# Fitting a helical minibinder to the strands of uS17

A binder for the small ribosomal subunit protein uS17 from Planctomycetota faces a chemically mixed surface. Valines and other nonpolar side chains lie among lysines, arginines and glutamates, with exposed strand backbone and a loop rich in glycine and proline nearby. The problem is to cover the greasy parts without leaving polar groups cut off from both water and a partner.

The target sequence is: MAEDSTTAAGGPKPKGTRVGVVETDSRDKTRKVVISYLAKHAKYGKYVKRRTVLHVHDEANESRNGDVVEVAQCRPISKTKSWRLVKVVERRSEAV

The 87-residue starting binder is: GGYEYYESLADRIYDEFYNNPETMNYVFRVIKFLAKKYGVSPEEYLEMEFIQHGAILTYFRYRKEKSLDEIFKEAVEYIAEMIEEAQ

Predicted starting complex, target first:
């Protein structure tokens, strides 16, 4: 499983696990999940937020809008879905 | 709501994370530790979204039950294991 004999010079690249926040949950077994990270702005040299949306398969319809989720890249379920829900990491609080 | 700054709940959740000095310091601490461990510059690792995602994931996974120091330890172990497995 782990490859212990070879490490890339620029640092290793992990497999496609990501954290995201569910943006829409209205479709059966499909979620829109927002992935966000900081990227360095080439012009100004400071970090800015970037945003990517993934279409994630949620077989059990477990996740809801606002949930923090872990998603993994997988073999394409269809031409448009190659990500799946691993688990809900933190549910949206109704008290907030 | 209805304002350009908060187009979705997801954007608000990320904004609260990025605008909090304590969580950002934690992220930079994770990045610096891993950069030293793997011989990569901190700037290069900061621009690798998967490292940021690992730190963010670990934070939300444990923030209700662990201190940021404890979460830091969990995050570096988790991300290092993913790096080793991905090769």
């Amino acid at each position: 499983m782990a490859e212990d004999s070879t490490t890339a010079a620029g640092g290793p690249k992990p497999k496609g696990t990501r954290v995201g926040v569910v943006e829409t949950d209205s479709r059966d077994k499909t979620r829109k999940v927002v992935i966000s990270y900081l990227a360095k702005h080439a012009k100004y040299g400071k970090y800015v937020k970037r945003r990517t949306v993934l279409h994630v398969h949620d077989e059990a319809n477990e996740s809801r809008n606002g949930d923090v989720v872990e998603v993994a890249q997988c073999r394409p379920i269809s031409k448009t879905k190659s990500w799946r829900l691993v688990k809900v990491v933190e549910r949206r609080s109704e008290a907030v | 709501g209805g304002y350009e700054y908060y187009e979705s709940l997801a954007d608000r959740i990320y904004d609260e994370f990025y605008n909090n000095p304590e969580t950002m310091n934690y992220v930079f601490r994770v990045i610096k530790f891993l950069a030293k461990k793997y011989g990569v510059s901190p700037e290069e690792y900061l621009e690798m979204e998967f490292i940021q995602h690992g730190a963010i994931l670990t934070y939300f996974r444990y923030r209700k039950e662990k201190s940021l120091d404890e979460i830091f330890k969990e995050a570096v172990e988790y991300i290092a294991e993913m790096i080793e497995e991905a090769q």

Every structure here, like every gain, loss or tie, is a computational estimate rather than a measurement. Each trial edits the parent sequence, meaning the best binder so far, and is compared with it.

## The rim of the interface

Trial 1 puts serine in place of Tyr18 and tyrosine in place of Lys64. On the binder's first helix, Tyr18 lies against target Tyr37, Leu38 and Lys49 and hydrogen-bonds to the backbone of target Ser36 and Tyr37. Lys64, in a loop, pairs with target Glu90. The variant's predicted affinity sinks far below that of the parent sequence, and no reliable bound arrangement emerges. Losing the well-connected ring is a plausible cause, though the edits are not separated.

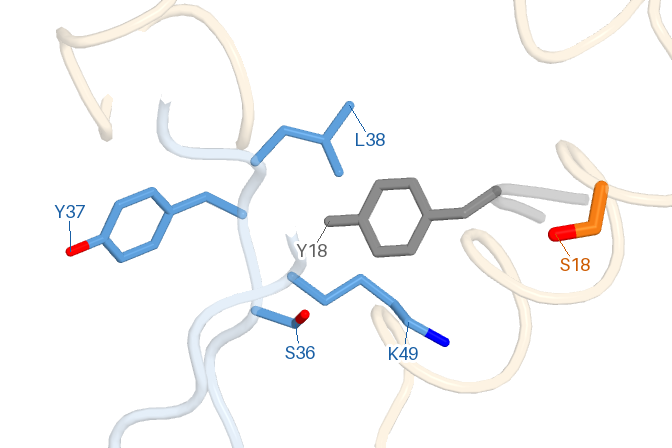
Serine (orange) in place of Tyr18 (gray), overlaid on the parent's pose beside target Ser36, Tyr37, Leu38 and Lys49 (blue). Throughout, dashed lines are the polar contacts of just the one model drawn; some don't hold up in repeat predictions, and the text doesn't count them.

Trial 2 puts lysine in place of Glu44, a third-helix residue with no steady partner, and methionine in place of Arg63, a loop residue salt-bridged to target Glu90. The variant behaves in the model much like the parent sequence. Lys44 grazes target Gly10, and Met63 rests against target Glu90, suggesting that this salt bridge is dispensable.

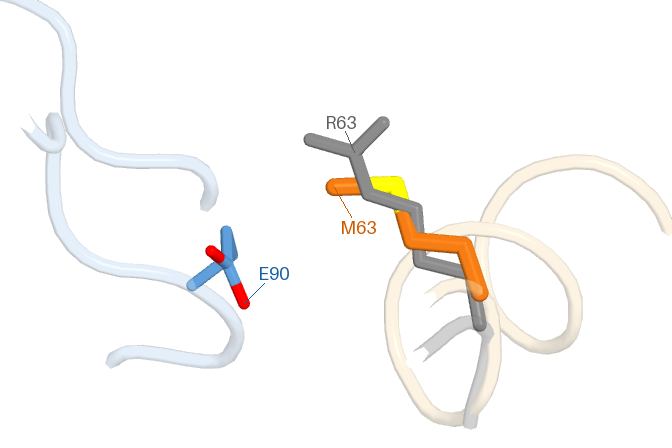
Methionine in place of Arg63, with target Glu90.

Trial 3 puts tyrosine in place of Gln87, the binder's last residue, which has no lasting contact with the target. Bearing this edit, the binder is expected to bind less strongly. The new ring reaches target Pro12, an added contact that does not explain the loss.

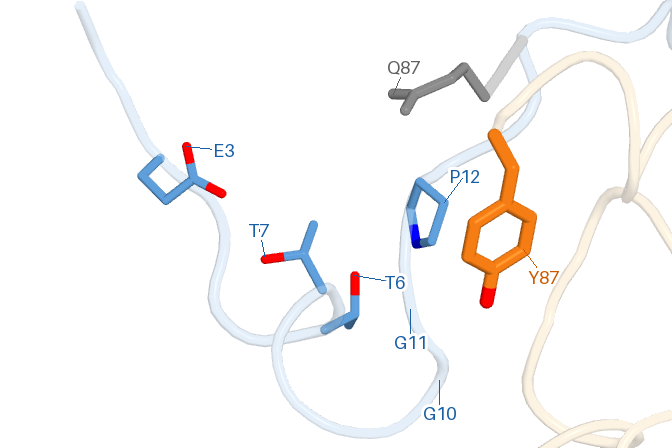
Tyrosine in place of Gln87, with target residues including Gly10, Gly11 and Pro12.

## The central strands

Trial 4 puts isoleucine in place of Leu9 and methionine in place of Val27. Leu9, on the first helix, touches target Gly66 and Arg92, while Val27, on the second, has no steady contact. The binder bearing both is predicted to outperform the parent sequence, and both edits are carried forward. Ile9 keeps the same partners, Met27 brushes target Leu38, and binder Tyr14 and Tyr18 gain hydrogen bonds to target Ser36. The first helix may be better seated, through either edit or both.

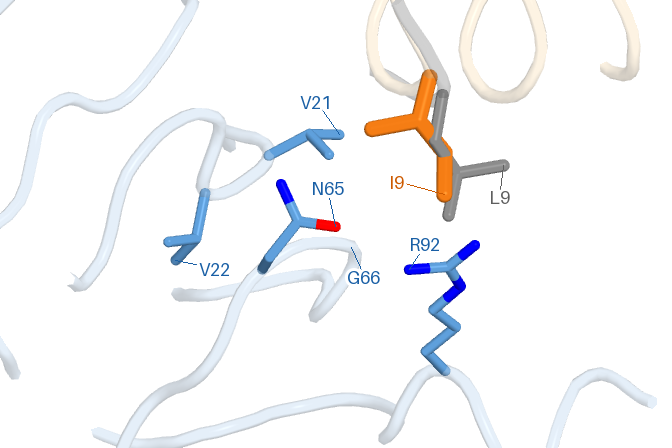
Isoleucine in place of Leu9, with target Val21, Val22, Asn65, Gly66 and Arg92.

Trial 5 puts asparagine in place of His53 on the fourth helix. The histidine contacts target Arg18, Val19 and Ile35 and hydrogen-bonds to the backbone of target Ser36. The variant's computed affinity rises far above that of the parent sequence, so the edit stays. Asn53 remains against target Arg18 and Val19 and now bonds to the latter's backbone. A compact amide, able to donate and accept hydrogen bonds, probably fits this strand better than a ring does.

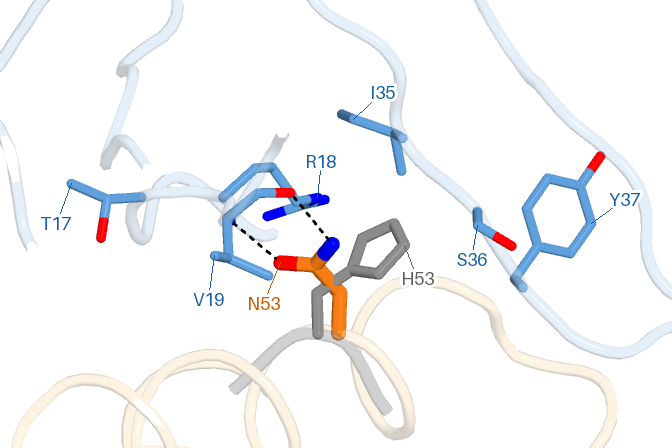
Asparagine in place of His53, with target Arg18, Val19, Ile35 and Ser36.

## Along the binder's first helix

Trial 6 puts phenylalanine in place of Ala10 and threonine in place of Glu49. Ala10 sits on target Val21 and Val34, while Glu49, on the fourth helix, pairs with target Arg18 and touches target Tyr37. The variant is modelled as a severely compromised binder. Phe10 meets target Val34 and Arg51, Thr49 lacks the salt bridge, and binder Ile13 and Tyr14 lose touch with target Gly66 and Val21, respectively. The ring may wedge the helix away, although the lost charge could also matter.

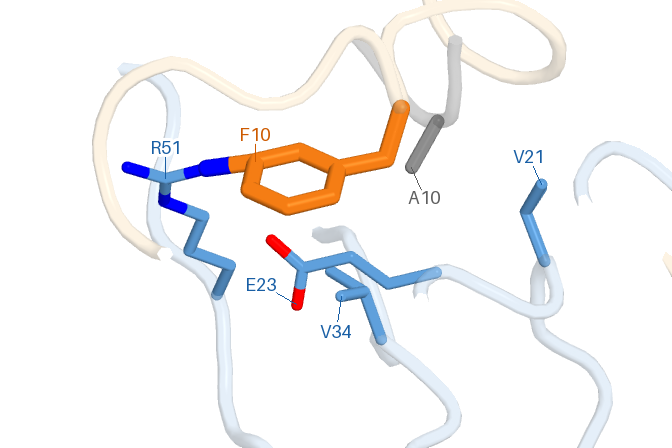
Phenylalanine in place of Ala10, with target Val21, Glu23, Val34 and Arg51.

Trial 7 puts tryptophan in place of Asp11, which forms a salt bridge with target Arg51. With this edit, the binder is predicted to hold the target less strongly. Trp11 only skims target Lys49, and binder Ser8 loses its hydrogen bond to target Arg51. A bulky neutral ring seems a poor exchange for a carboxylate in this positive patch.

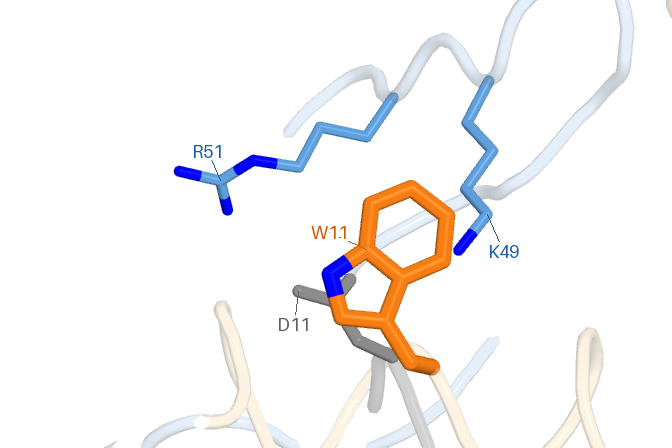
Tryptophan in place of Asp11, with target Lys49 and Arg51.

Trial 8 puts glycine in place of Asp15, which pairs with target Lys49 one helical turn further on. The edited binder is computed to perform like the parent sequence, and the edit is not kept. Gly15 has no steady partner. The lost salt bridge may be worth little, as is common where water competes for the charges.

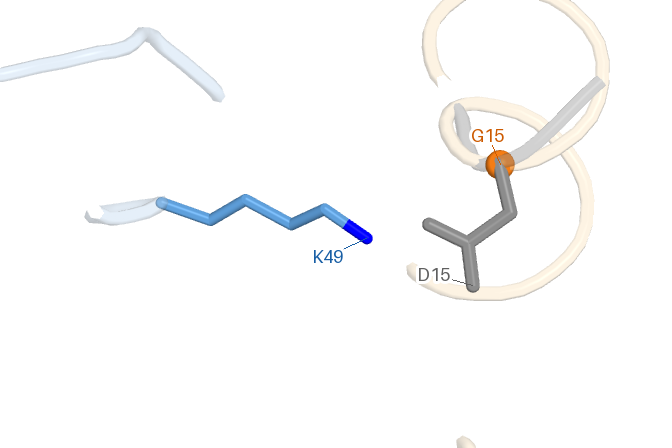
Glycine in place of Asp15, with target Lys49.

## Beside the target's N-terminal loop

Trial 9 puts glutamine in place of Glu85, a fifth-helix residue in glancing contact with target Lys15. The variant's predicted affinity stays level with that of the parent sequence, which is retained. Gln85 makes the same faint contact, so the charge apparently adds little.

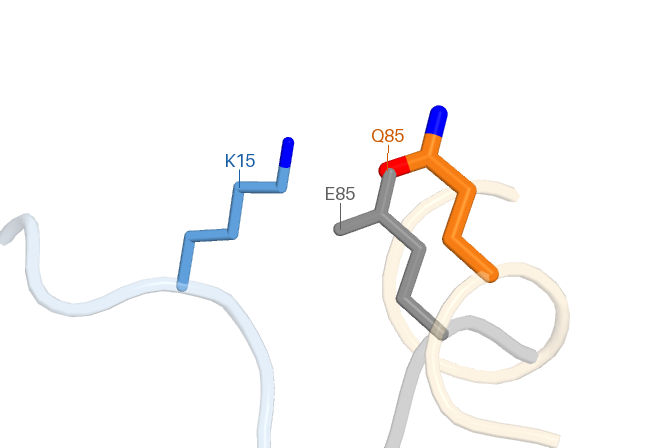
Glutamine in place of Glu85 near target Lys15, with the parent overlaid on the variant's pose.

Trial 10 puts serine in place of Phe50, which leans on target Pro14 from the fourth helix. The variant behaves in the model as an improved binder and becomes the parent sequence. Ser50 still touches that proline, while binder Tyr38 now reaches target Pro12, and binder Val40 and Glu44 reach target Gly10. Removing the ring probably lets the target's loop lie closer along the binder.

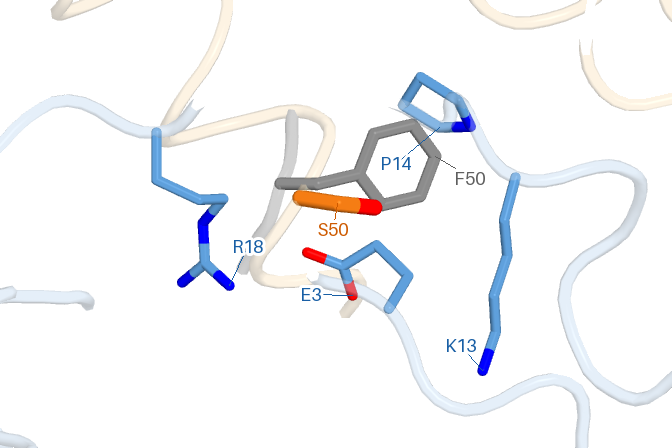
Serine in place of Phe50, with target Glu3, Lys13, Pro14 and Arg18.

## Around the binder's fourth helix

Trial 11 puts tryptophan in place of Asn53, which touches target Arg18 and Val19 and bonds to the latter's backbone. Bearing tryptophan, the binder is expected to bind less strongly. Trp53 extends to target Ile35 and Tyr37, but its hydrogen bond goes to target Ser36, as the histidine's did, and binder Glu49 loses its salt bridge. Broader contact apparently cannot replace a well-placed bond to target Val19.

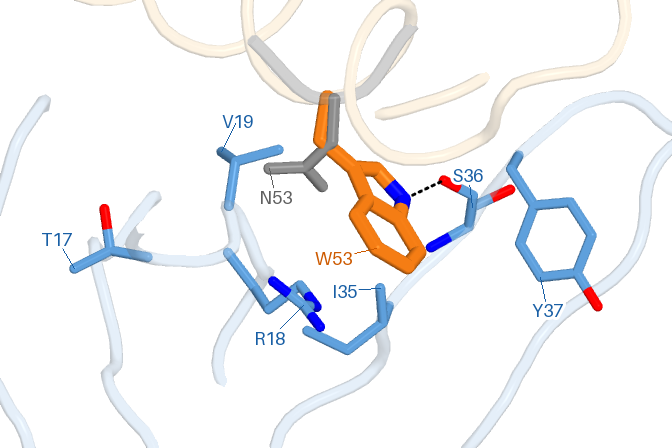
Tryptophan in place of Asn53, with target Arg18, Val19, Ile35, Ser36 and Tyr37.

Trial 12 puts tryptophan in place of Leu46, which meets target Tyr47 from the third helix, and serine in place of Asn53, the partner of target Arg18 and Val19. This binder is predicted to underperform the parent sequence. Trp46 adds contact with target Leu38, while Ser53 keeps the backbone bond to target Val19 but no longer nestles against it. Serine may be too short to do both jobs, or the tryptophan may be responsible.

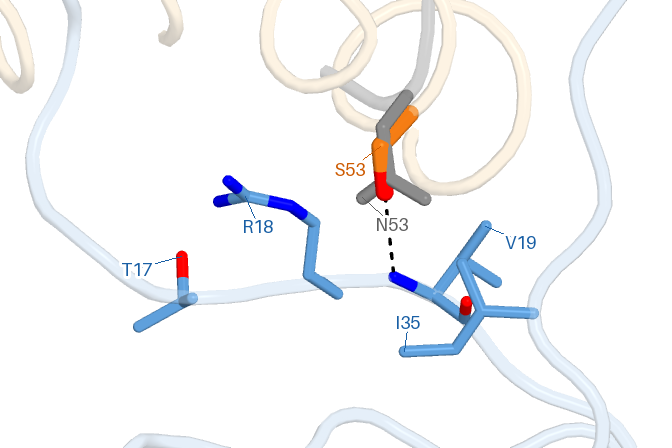
Serine in place of Asn53, with target Thr17, Arg18, Val19 and Ile35.

Trial 13 puts phenylalanine in place of Gln52, which lies against target Leu38 and hydrogen-bonds to its backbone. Computed affinity falls far below that of the parent sequence, and the binder cannot be placed with confidence. A phenyl ring cannot make the amide's hydrogen bond, and its bulk may also obstruct the strand.

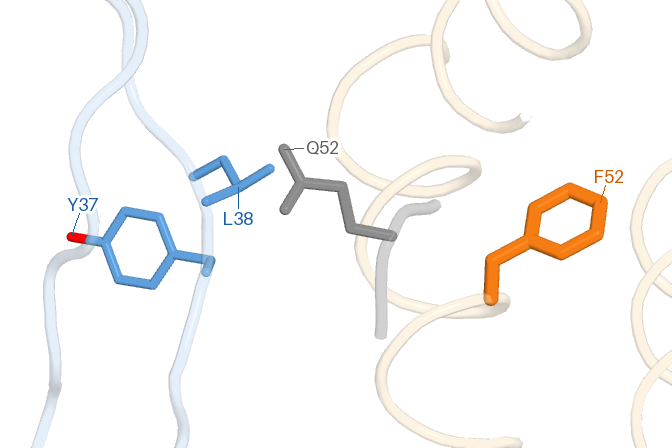
Phenylalanine in place of Gln52, overlaid on the parent's pose beside target Tyr37 and Leu38.

Trial 14 puts tyrosine in place of Ser50, next to target Pro14, and arginine in place of Lys64, which by now touches target Glu90 and bonds to both the side chain and backbone of target Glu94. The variant is modelled as a compromised binder. Tyr50 just reaches target Arg18, Arg64 pairs only with target Glu90, and the loop contacts gained in trial 10 disappear. That fits the idea that a ring at position 50 crowds the loop, though the arginine may contribute.

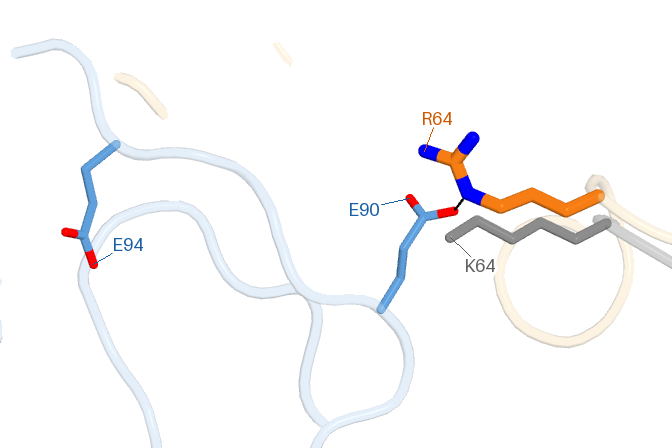
Arginine in place of Lys64, with target Glu90 and Glu94.

## The strand face and its flanks

Trial 15 puts phenylalanine in place of Tyr14. This first-helix tyrosine covers target Val21, Val34, Ile35 and Ser36, bonding to the backbone of target Val34 and Ser36. Without the hydroxyl, the binder is predicted to bind with about the same strength, and the parent sequence stands. Phe14 gives up the hydrogen bonds but contacts target Gly20, Val21, Ile35 and Ser36, which suggests that the ring does most of the work.

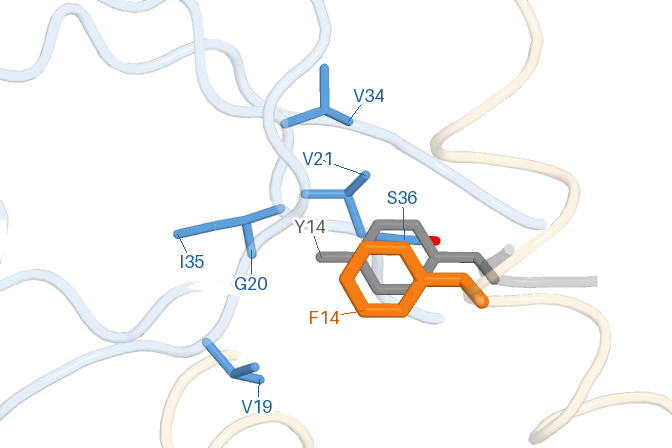
Phenylalanine in place of Tyr14, with target Gly20, Val21, Val34, Ile35 and Ser36.

Trial 16 puts alanine in place of Ser50, the neighbor of target Pro14. The binder bearing alanine is computed to match the parent sequence, so serine stays. Ala50 touches target Lys13 and Pro14. Small size, more than the hydroxyl, seems to be what this position needs.

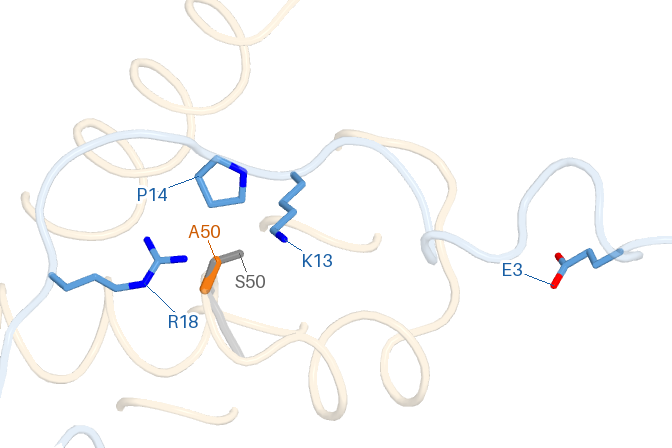
Alanine in place of Ser50, with target Glu3, Lys13, Pro14 and Arg18.

Trial 17 puts valine in place of Tyr3, which has no steady target contact from the binder's opening loop. Expected affinity stays level, and the parent sequence is unchanged. Val3 finds no partner either, probably because the position lies outside the interface.

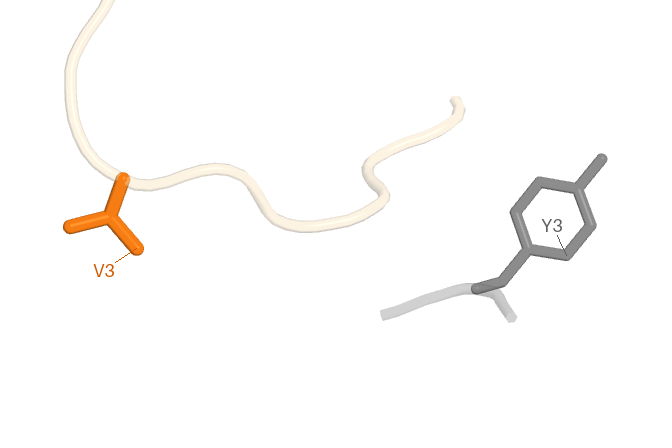
Valine in place of Tyr3, with the parent overlaid on the variant's pose and no target residue near enough to draw.

Trial 18 puts lysine in place of Arg12 and valine in place of Ile79. Arg12, on the first helix, sits near the like charge of target Arg92, and Ile79, on the fifth, touches target Pro14. The variant is predicted to be a weaker binder. Neither new residue holds a contact, and binder Tyr38, Val40 and Tyr45 lose interactions with the target's N-terminal loop. The shorter valine may support that loop less well, but its effect is not isolated.

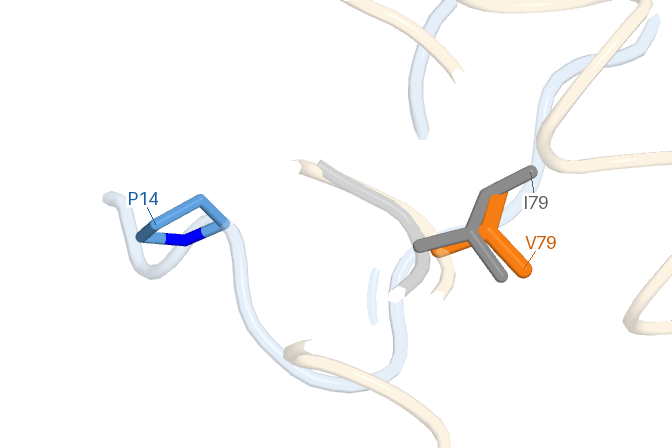
Valine in place of Ile79, with target Pro14.

Trial 19 puts histidine in place of Ser8 and tryptophan in place of Leu46. Ser8, just before the first helix, hydrogen-bonds to target Glu23 and Arg51, and Leu46 rests on target Tyr47. With these edits, the binder is expected to bind far less strongly. Trp46 keeps that neighbor and bonds to the backbone of target Leu38, but His8 has no steady partner, and binder Ala10 and Tyr14 leave target Val21. Losing the serine's bonds may shift the helix, although Trp46, never tested alone, could share the blame.

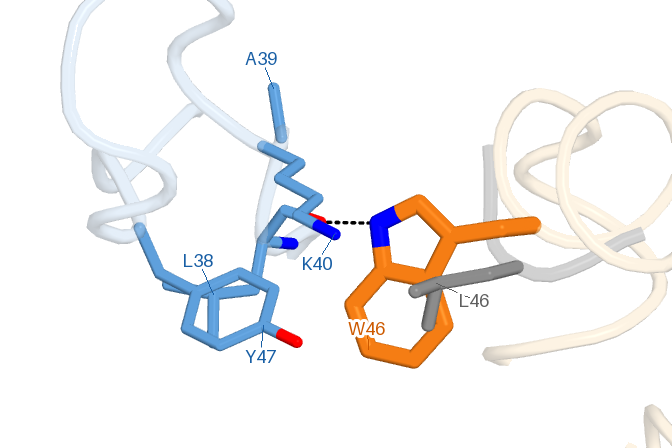
Tryptophan in place of Leu46, with target Leu38, Ala39, Lys40 and Tyr47.

## The whole interface

The best design overall comes from trial 10. It carries isoleucine in place of Leu9, methionine in place of Val27, asparagine in place of His53 and serine in place of Phe50. Its interface is confidently modelled, and it is predicted to bind far better than the starting binder.

Its sequence is: GGYEYYESIADRIYDEFYNNPETMNYMFRVIKFLAKKYGVSPEEYLEMESIQNGAILTYFRYRKEKSLDEIFKEAVEYIAEMIEEAQ

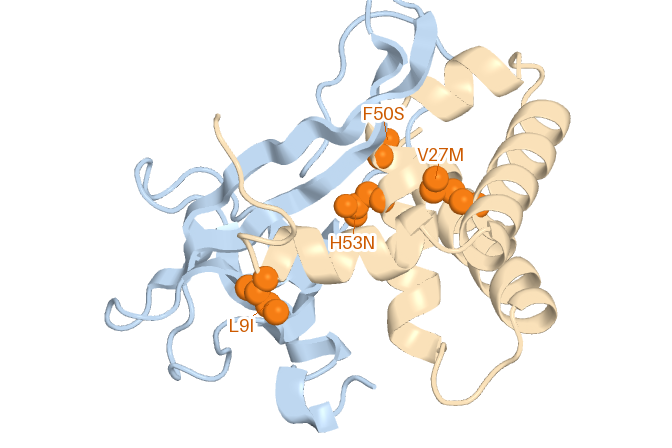
The final complex, with the target in pale blue, the binder in pale orange and the side chains that differ from the start as orange spheres.

The predictions favor a binder whose fourth helix meets the target's strand backbone with amides: Gln52 for target Leu38 and Asn53 for target Val19. They also favor serine or alanine at binder position 50, apparently leaving room for the target's loop around Pro14, which binder Ile79 also touches. Aromatic rings at binder positions 50, 52 and 53 are best avoided.

On the first helix, the predictions accept either tyrosine or phenylalanine at position 14 and prefer aspartate to tryptophan at position 11, opposite target Arg51. Paired edits give more tentative support to the binder's small Ser8 and Ala10, aromatic Tyr18, aliphatic Leu46, and Ile9 together with Met27. The charges of binder Asp15, Arg63 and Glu85 appear to matter little. Overall, the modelled target favors compact side chains that satisfy its backbone and leave space for its loop over bulky ones that merely touch more of it.